Designing a minibinder against a yeast ferroxidase

The target is a ferroxidase from Saccharomycetales, possibly a single domain of the full protein. The site is a face of β-strands with their adjoining loops, mixing hydrophobic, polar and charged side chains.

Target sequence: MFRFTARLPRALPRLSRLPVVRPATAFPRIAQKHYSISTSGENVSLKIDNILDHEYSSLANTYLELLSDSLEELLEDYPQIDAELNHGVMTLSVAPGKTYVINKQPPNKQIWLSSPVSGPKRYDLIRGKWTTLRDGSELTKLLDEELSEELGVEVELEVEE

Starting binder, 79 residues: NSNEKYVFVFKVEYLEDGEPAHFFVIYKGIKLSDTEKVERIAEEIRERIAKRQPGIKNVKVIPVPFKDMDEASEWIRSQ

Here is the predicted structure of the unmutated complex.
């Protein structure tokens, strides 16, 4: 039953003294692969999927290729959209001065977004979905929402095999 | 050629929680000679960051021209 990390947390000392502990933050110190998100319900622990470099490359490339295919279907009805995928960098122009950049960031095993609407975001793979640790939201859902607003129709991108 | 139109990638560098970070803003169809437009776009980017993300510090906006999106994308990949 391995699963005991029974490393005796020793205690220590004594305690109770009163400190005003000011933790700088016991909370957002270093996200070692999971952290808690505080919401209006209860904290949710998100764990970044533990994958090898070649698994990251395959999963990220597949995501961007599926996204590119879905965007190409969308532009058949909205020719003002211009989407290009080039070696792990996607650019998606939806209006003059409104160009998204969605690119692989291999050193972090992430996908980075530069949104002309909502600014920079970074996504980790969590339970098979590219997800931001800031609030648990998914990259594809943010794109659905922002593209739907831009085009005035409901957009639902298909990025799953 | 100063009449040729380029793709400009504005690399926005900043600190997020003390760590270096960046993102990109892309404008197409800008002439190299139109330095006033490039400067106006960079200022608009700084203003937008100040309004939307006032906790972002040490903002630097670096315009980089490319002849086409293929060159821009290759450069972005290396960043």
């Amino acid at each position: 039953m391995f699963r005991f990390t029974a490393r005796l947390p020793r205690a220590l000392p004594r305690l109770s003294r009163l400190p005003v502990v000011r933790p700088a933050t016991a909370f957002p110190r270093i996200a070692q692969k999971h952290y808690s998100i505080s919401t209006s319900g209860e904290n949710v622990s998100l764990k970044i999927d533990n994958i090898l470099d070649h698994e990251y490359s395959s999963l990220a490339n597949t995501y961007l290729e599926l996204l590119s295919d879905s965007l190409e279907e969308l532009l058949e009805d909205y020719p003002q959209i211009d989407a290009e995928l080039n070696h792990g960098v996607m650019t998606l122009s939806v209006a003059p001065g409104k160009t998204y950049v969605i690119n692989k960031q291999p050193p972090n095993k992430q996908i980075w977004l530069s949104s002309p609407v909502s600014g920079p975001k970074r996504y980790d793979l969590i339970r098979g979905k590219w997800t931001t640790l800031r609030d648990g939201s998914e990259l594809t859902k943010l794109l659905d929402e922002e593209l739907s607003e831009e085009l005035g129709v409901e957009v639902e991108l298909e990025v799953e095999e | 050629n100063s009449n040729e139109k380029y793709v400009f990638v504005f690399k926005v560098e900043y600190l997020e929680d003390g760590e270096p970070a960046h993102f990109f803003v892309i404008y197409k169809g800008i002439k190299l000679s139109d330095t006033e437009k490039v400067e106006r776009i960079a200022e608009e980017i700084r203003e937008r960051i100040a309004k939307r993300q006032p906790g972002i510090k040490n903002v630097k906006v670096i315009p980089v021209p490319f002849k086409d999106m293929d060159e821009a994308s290759e450069w972005i990949r290396s960043q």

The binder lays its second strand and second helix against this face. Every mutation is in the binder, and each variant is built on and compared with the current lead, initially the starting design. All structures and binding effects here are computed predictions, not experimental findings.

1. Q: Binder R52, in the first helix, hydrogen-bonds to the backbone of target V117. I76, in the second helix, packs on target V89 and V101, and Q79 grazes target Q105. Does R52M+I76V+Q79R impair binding?

A: Yes, predicted binding is impaired. M52 rests on target V117, S118 and G119, V76 trades target V101 for N103, and R79 makes a backbone hydrogen bond with target Q105. Binder F24 also leaves V101 as the pose shifts. Poorer coverage of that valine may matter, but no mutation is isolated.

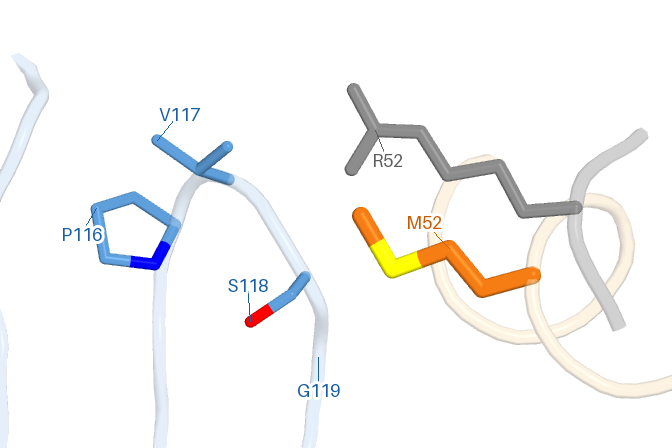
R52M beside target V117, S118 and G119, with the old side chain gray, the new one orange and target residues blue. Each close-up shows one of several predicted models, with close polar atoms joined by dashes; the text follows the consensus of the predictions, so the two can differ.

2. Q: M69, in the binder's second helix, packs on target T91. Would M69F lose grip?

A: No, its modelled grip stays about the same. The ring spreads over target E84, L85, N86, V89 and T91, but binder F24 and I26 slip off target V101 and T99, respectively. Gains and losses may cancel, and M69 stays.

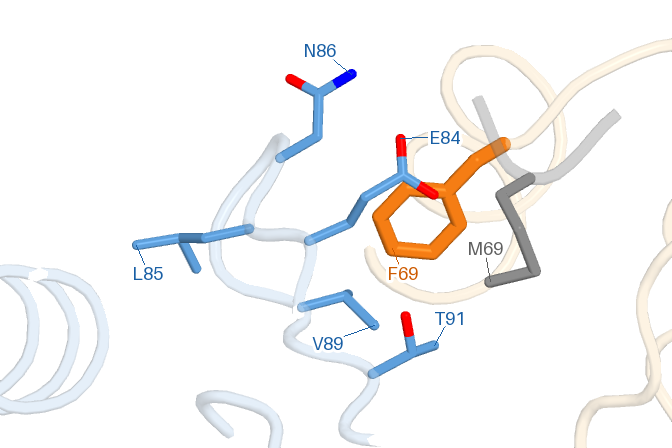
M69F with target E84, N86, V89 and T91.

3. Q: H22, on the binder's second strand, packs on target W112 and makes a backbone hydrogen bond with target R122. Is binding preserved in H22D?

A: No, predicted binding falls sharply, and no reliable pose emerges. A short, charged aspartate is probably a poor substitute for a ring against tryptophan, even with an arginine nearby.

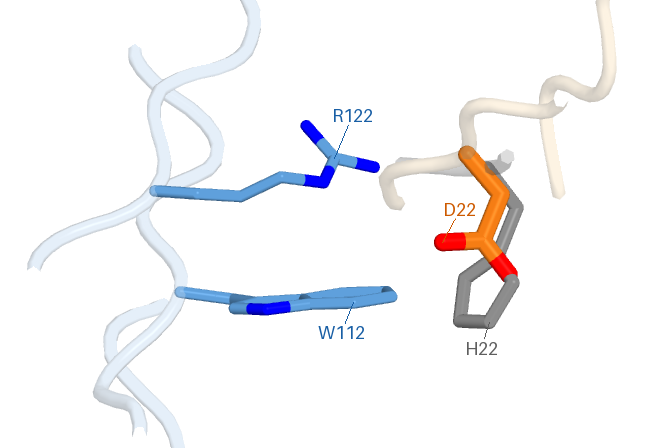
H22D overlaid on the earlier pose, with target W112 and R122.

4. Q: Next to binder H22, F23 packs on target S114 and P120. How does H22W+F23G+M69H, which also replaces the methionine on target T91, alter the interaction?

A: The computed interaction is greatly diminished. W22 still meets target W112 but loses the backbone bond to R122, H69 hydrogen-bonds to target E84 and T91, and G23 only brushes target S114. Glycine removes a ring and tends to destabilize strands, making it a plausible but unproven culprit.

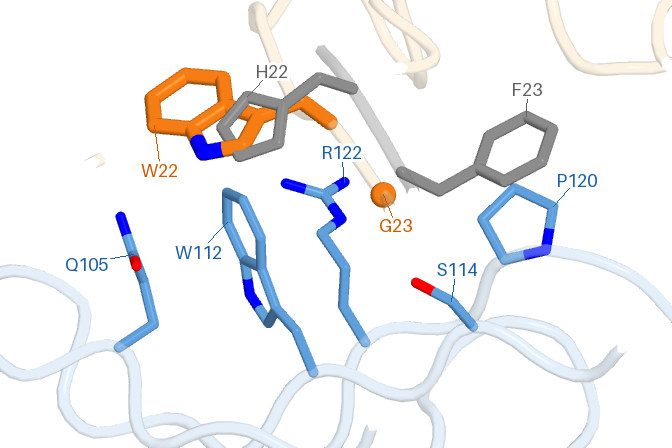
H22W+F23G with target W112, S114, P120 and R122.

5. Q: Along the same binder strand, A21 grazes target R122, F24 packs on target V101 and bonds through its backbone to S114, and K28 hydrogen-bonds to target S93. Does A21Q+F24N+K28L impair binding?

A: Yes, severely in the prediction, which yields no dependable pose. Asparagine offers valine little hydrophobic surface, and leucine cannot make lysine's side-chain hydrogen bond. Either could contribute.

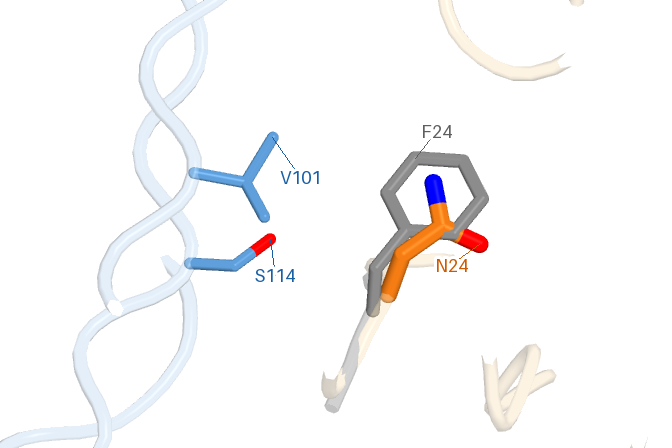
F24N overlaid on the earlier pose, with target V101 and S114.

6. Q: Binder I26 packs on target T99 and V101, continuing the hydrophobic stretch that F23 and F24 lay over target P120 and V101. Would F23K+F24Y+I26L lose grip?

A: Yes, its predicted grip loosens greatly, and the binder docks differently. K23 forms salt bridges with target D82 and E84, while the backbones of Y24 and L26 bond to target T91 and N86, respectively. The new bonds apparently cannot replace the original fit.

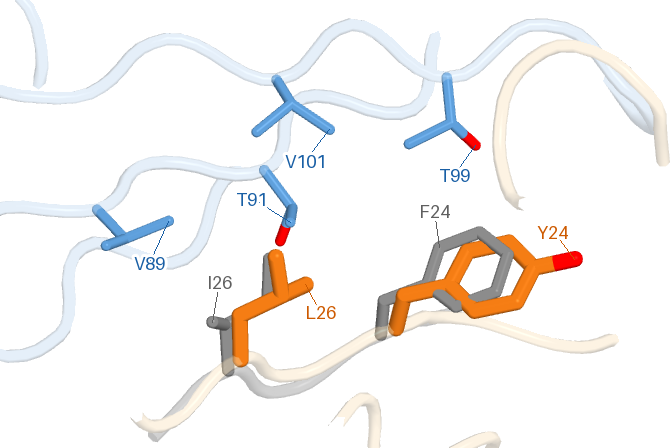
F24Y+I26L, with the old binder overlaid on the new pose, near target V89, T91, T99 and V101.

7. Q: E16, on the binder's first strand, lightly touches target R122. Is binding preserved in E16R+F23W+I26M, which also changes the side chains on target P120 and T99?

A: No, modelled binding is much reduced. W23 and M26 keep the old packing and add target G119 and T91, respectively, but R16 lies near target R122 and R134. Repulsion between positive charges is a reasonable suspect, though the altered packing may share the blame.

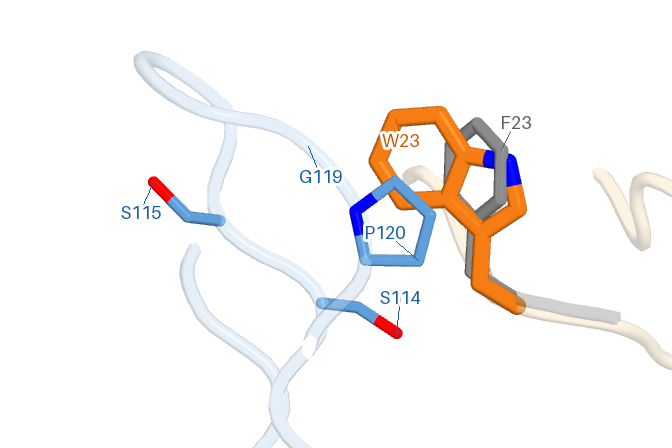
F23W with target S114, G119 and P120.

8. Q: Binder F24 covers target V101, with its backbone bonded to target S114. How does F24Y alone alter the interaction?

A: The predicted interaction is diminished. Y24 keeps both contacts, and binder E16 even gains a salt bridge with target R122, so the contacts do not explain the loss. Perhaps the added hydroxyl is costly to bury.

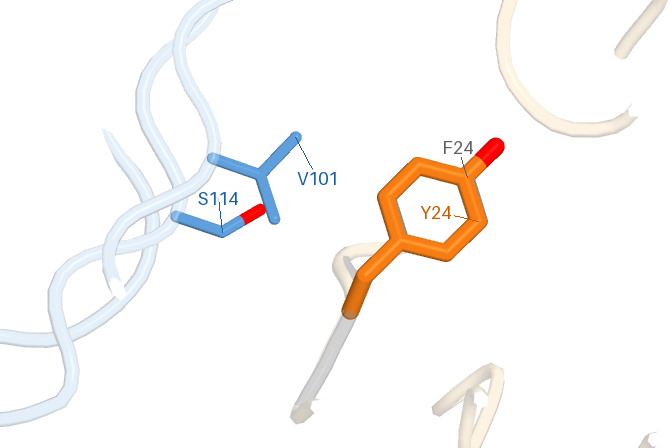
F24Y, with the old binder overlaid on the new pose, near target V101 and S114.

9. Q: D70, in the binder's second helix, sits close to target E84, another negative charge. Does D70R impair binding?

A: No, it improves predicted binding and becomes the current lead. R70 only skims target E84 and N86, so relief of repulsion is the likely benefit. Binder E16 pairs with target R122, while binder H22 loses its backbone bond there. That bond thus looks dispensable, suggesting that H22D suffers through its side chain.

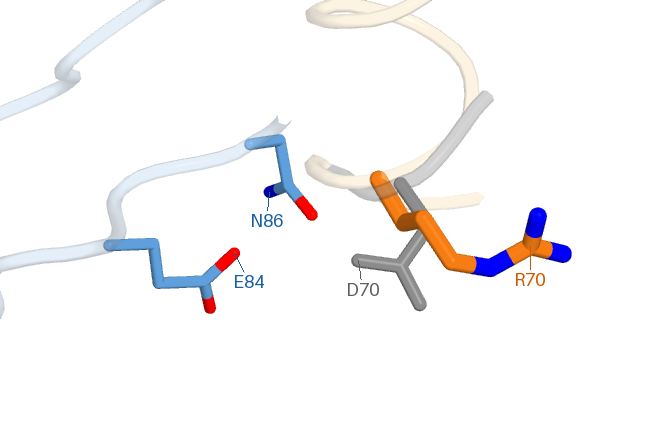
D70R with target E84 and N86.

10. Q: Binder I26 spans target T99 and V101. Would I26V lose grip?

A: No, the computed grip is about the same. The shorter valine keeps only T99, and binder Q53 lets go of target S118 and P120. A smaller hydrophobic side chain seems sufficient here, but the current lead is unchanged.

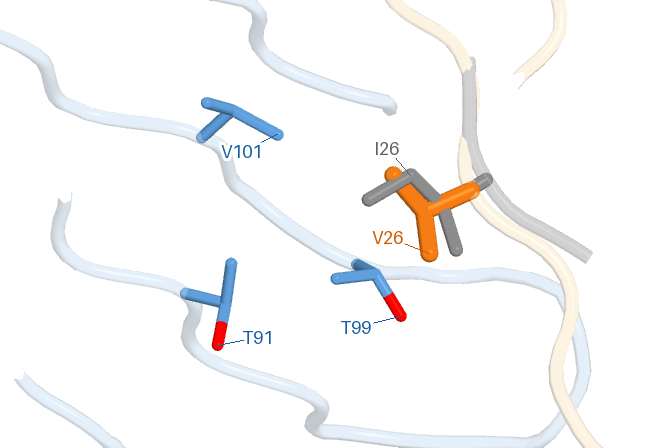
I26V with target T91, T99 and V101.

11. Q: L15, on the binder's first strand, has no consistent target contact. Is binding preserved in L15K?

A: Yes, predicted binding is essentially preserved. K15 also stays clear of the target, which probably explains the tolerance, although binder Q53 slips off target P120. L15 is retained.

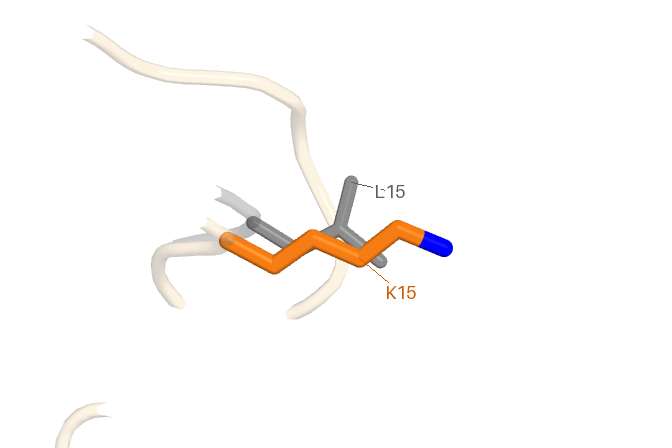
L15K, with no target residue close enough to draw.

12. Q: R48, in the binder's first helix, makes no lasting contact with the target. How does R48K alter the interaction?

A: It leaves the modelled interaction about unaltered. Lysine keeps the charge and likewise finds no partner. Binder Q53 loses its bond to the backbone of target S118 at little apparent cost. R48 stays.

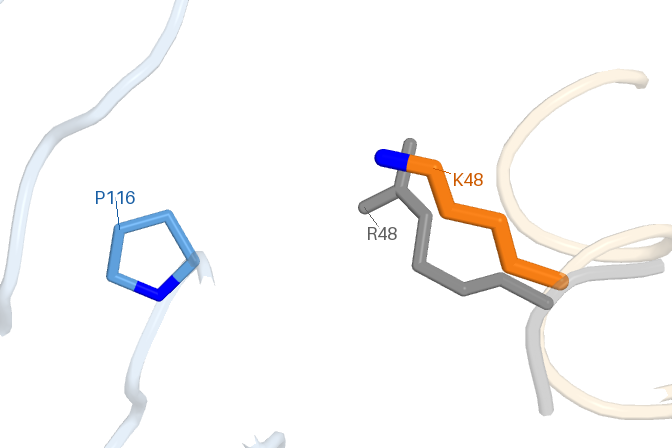
R48K with target P116.

13. Q: Binder I56, in a loop, and A72, in the second helix, have no stable target contacts, while I26 rests on target T99 and V101. Does I26V+I56F+A72L impair binding?

A: No, predicted binding improves, and all three mutations enter the current lead. F56 packs on target P120 as binder Q53 withdraws, V26 keeps T99, and L72 grazes target T91. Binder I76 also reaches target N103. Aromatic rings sit well against proline, so F56 is a plausible contributor, though it is not tested alone.

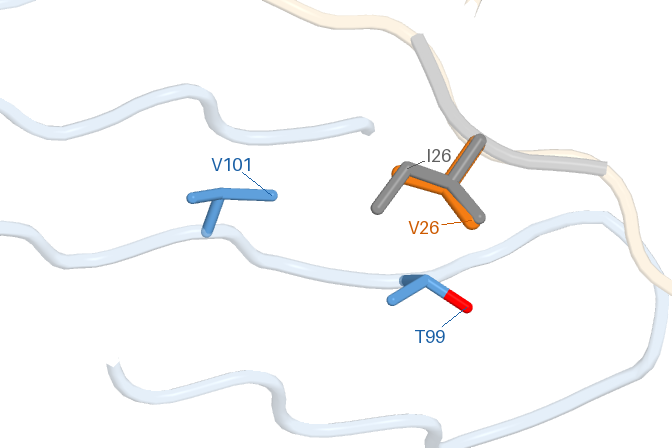
I26V, with the old binder overlaid on the new pose, near target T99 and V101.

14. Q: In the binder's second helix, S73 packs on target N86 and V89, I76 covers target V89, V101 and N103, and W75 has no regular target partner. Would S73I+W75Y+I76S lose grip?

A: Yes, the predicted grip weakens drastically, with no trustworthy pose. Serine at 76 would leave the valines poorly covered, although crowding at 73 or disturbed folding could also be responsible.

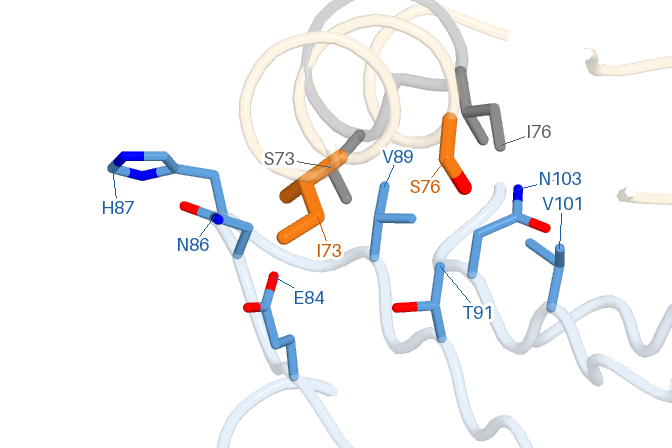
S73I+I76S overlaid on the earlier pose, with target N86, V89, V101 and N103.

15. Q: Binder S73 is a small side chain against target N86 and V89. Is binding preserved in S73E?

A: Yes, computed binding is essentially preserved. E73 keeps that packing and hydrogen-bonds to target T91, but it approaches negative target E84, and binder K28 loses its salt bridge with target D82. These effects may offset one another. S73 remains.

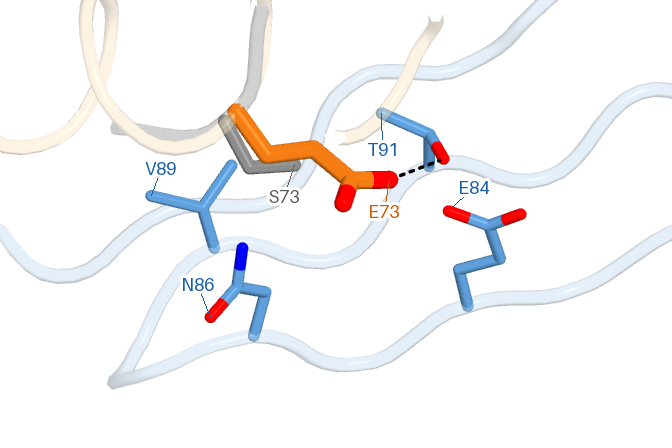
S73E with target E84, N86, V89 and T91.

16. Q: Binder V26 rests on target T99, L72 brushes target T91, and first-strand E13 has no steady partner on the target. How does E13D+V26I+L72A alter the interaction?

A: The predicted interaction hardly changes, and the current lead stands. I26 regains target V101, while D13 and A72 stay clear. Since two of variant 13's mutations are reversed without evident cost, F56 is the likeliest source of that gain, assuming E13D is neutral.

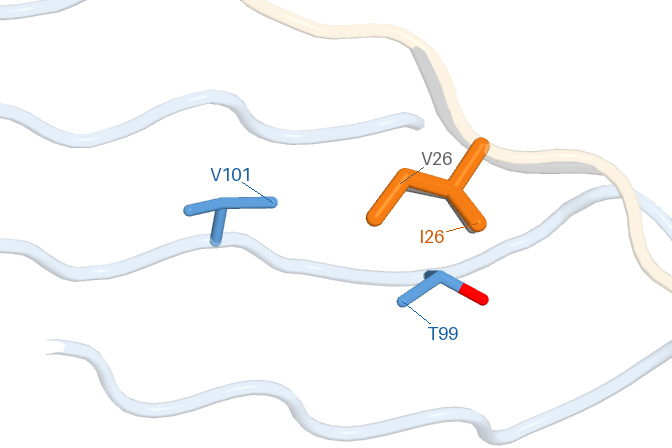
V26I, with the old binder overlaid on the new pose, near target T99 and V101.

17. Q: I62, on the binder's third strand, makes no persistent target contact. Does I62M impair binding?

A: No, modelled binding is left intact. M62 gains no steady contact either, so this hydrophobic swap probably matters little to the interface. I62 is kept.

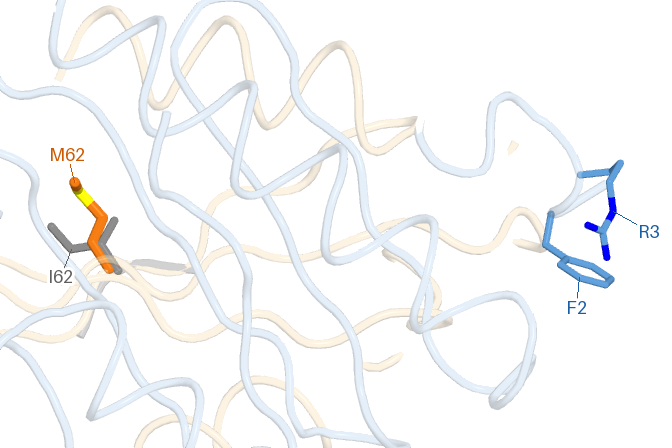
I62M with target F2 and R3.

18. Q: R77, late in the binder's second helix, packs on target H87. Would R77G lose grip?

A: No, its predicted grip stays about level. G77 gives up H87 and just brushes target V89, suggesting that this peripheral contact contributes little. The current lead keeps R77.

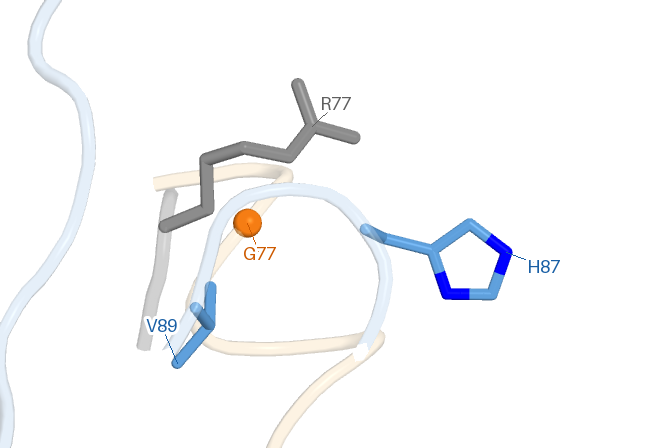
R77G with target H87 and V89.

19. Q: Binder F24 lies on target V101, whereas loop residues D17 and Q79 have no consistent target contacts. Is binding preserved in D17H+F24Q+Q79M?

A: No, predicted binding is greatly reduced. H17 and M79 remain uninvolved. Q24 keeps the backbone bond to target S114 and adds another hydrogen bond there, but abandons V101. Although not isolated here, that loss fits the pattern: every variant making position 24 more polar fares worse.

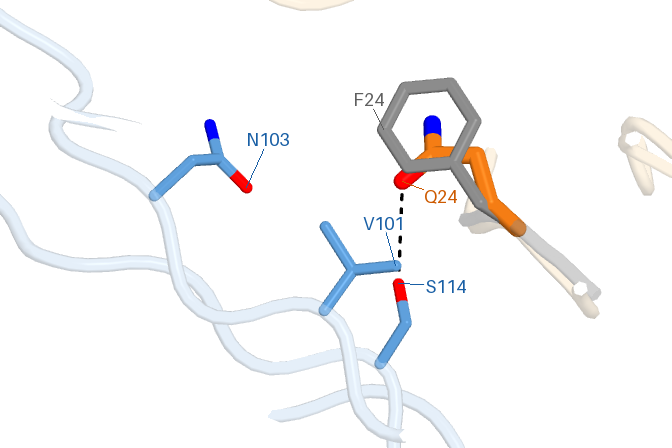
F24Q with target V101, N103 and S114.

The best design overall is variant 13, carrying I26V+I56F+D70R+A72L relative to the start. It is predicted to bind better than the starting design, and its interface is modelled with confidence.

Final sequence: NSNEKYVFVFKVEYLEDGEPAHFFVVYKGIKLSDTEKVERIAEEIRERIAKRQPGFKNVKVIPVPFKDMRELSEWIRSQ

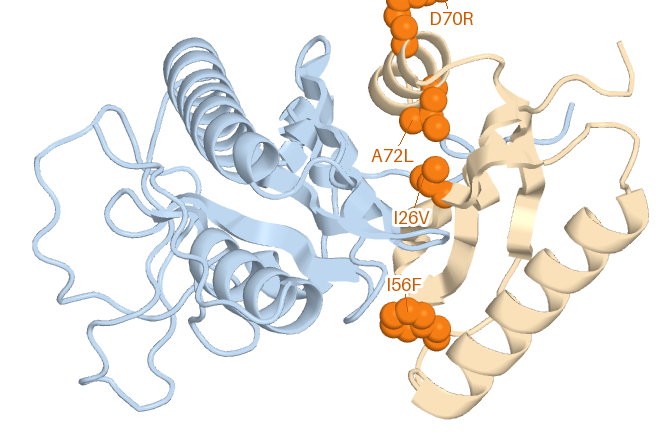
The final complex, with the target pale blue, the binder pale orange and side chains that differ from the start as orange spheres.

What does this target want from a binder? The predictions favor a second strand that presents histidine at 22 to target W112, phenylalanine at 23 to target P120, and phenylalanine at 24 to target V101, with a backbone bond to target S114. Isoleucine or valine serves at 26, against target T99. They also favor isoleucine at 76 over the target's valines and phenylalanine at 56 on P120, although the evidence for 23, 56 and 76 comes from combined mutations.

Around this core, the modelled charges complement the target: binder E16 pairs with target R122 and R134, binder K28 pairs with target D82, and arginine is preferred to aspartate at 70, near target E84. Binder positions 15, 48, 62, 69, 73 and 77 tolerate the single changes tried.

The predictions argue against aspartate at 22 and added polarity at 24, even one hydroxyl. More tentatively, they discourage a positive charge at 16, losing the ring at 23, and shrinking the side chain at 76.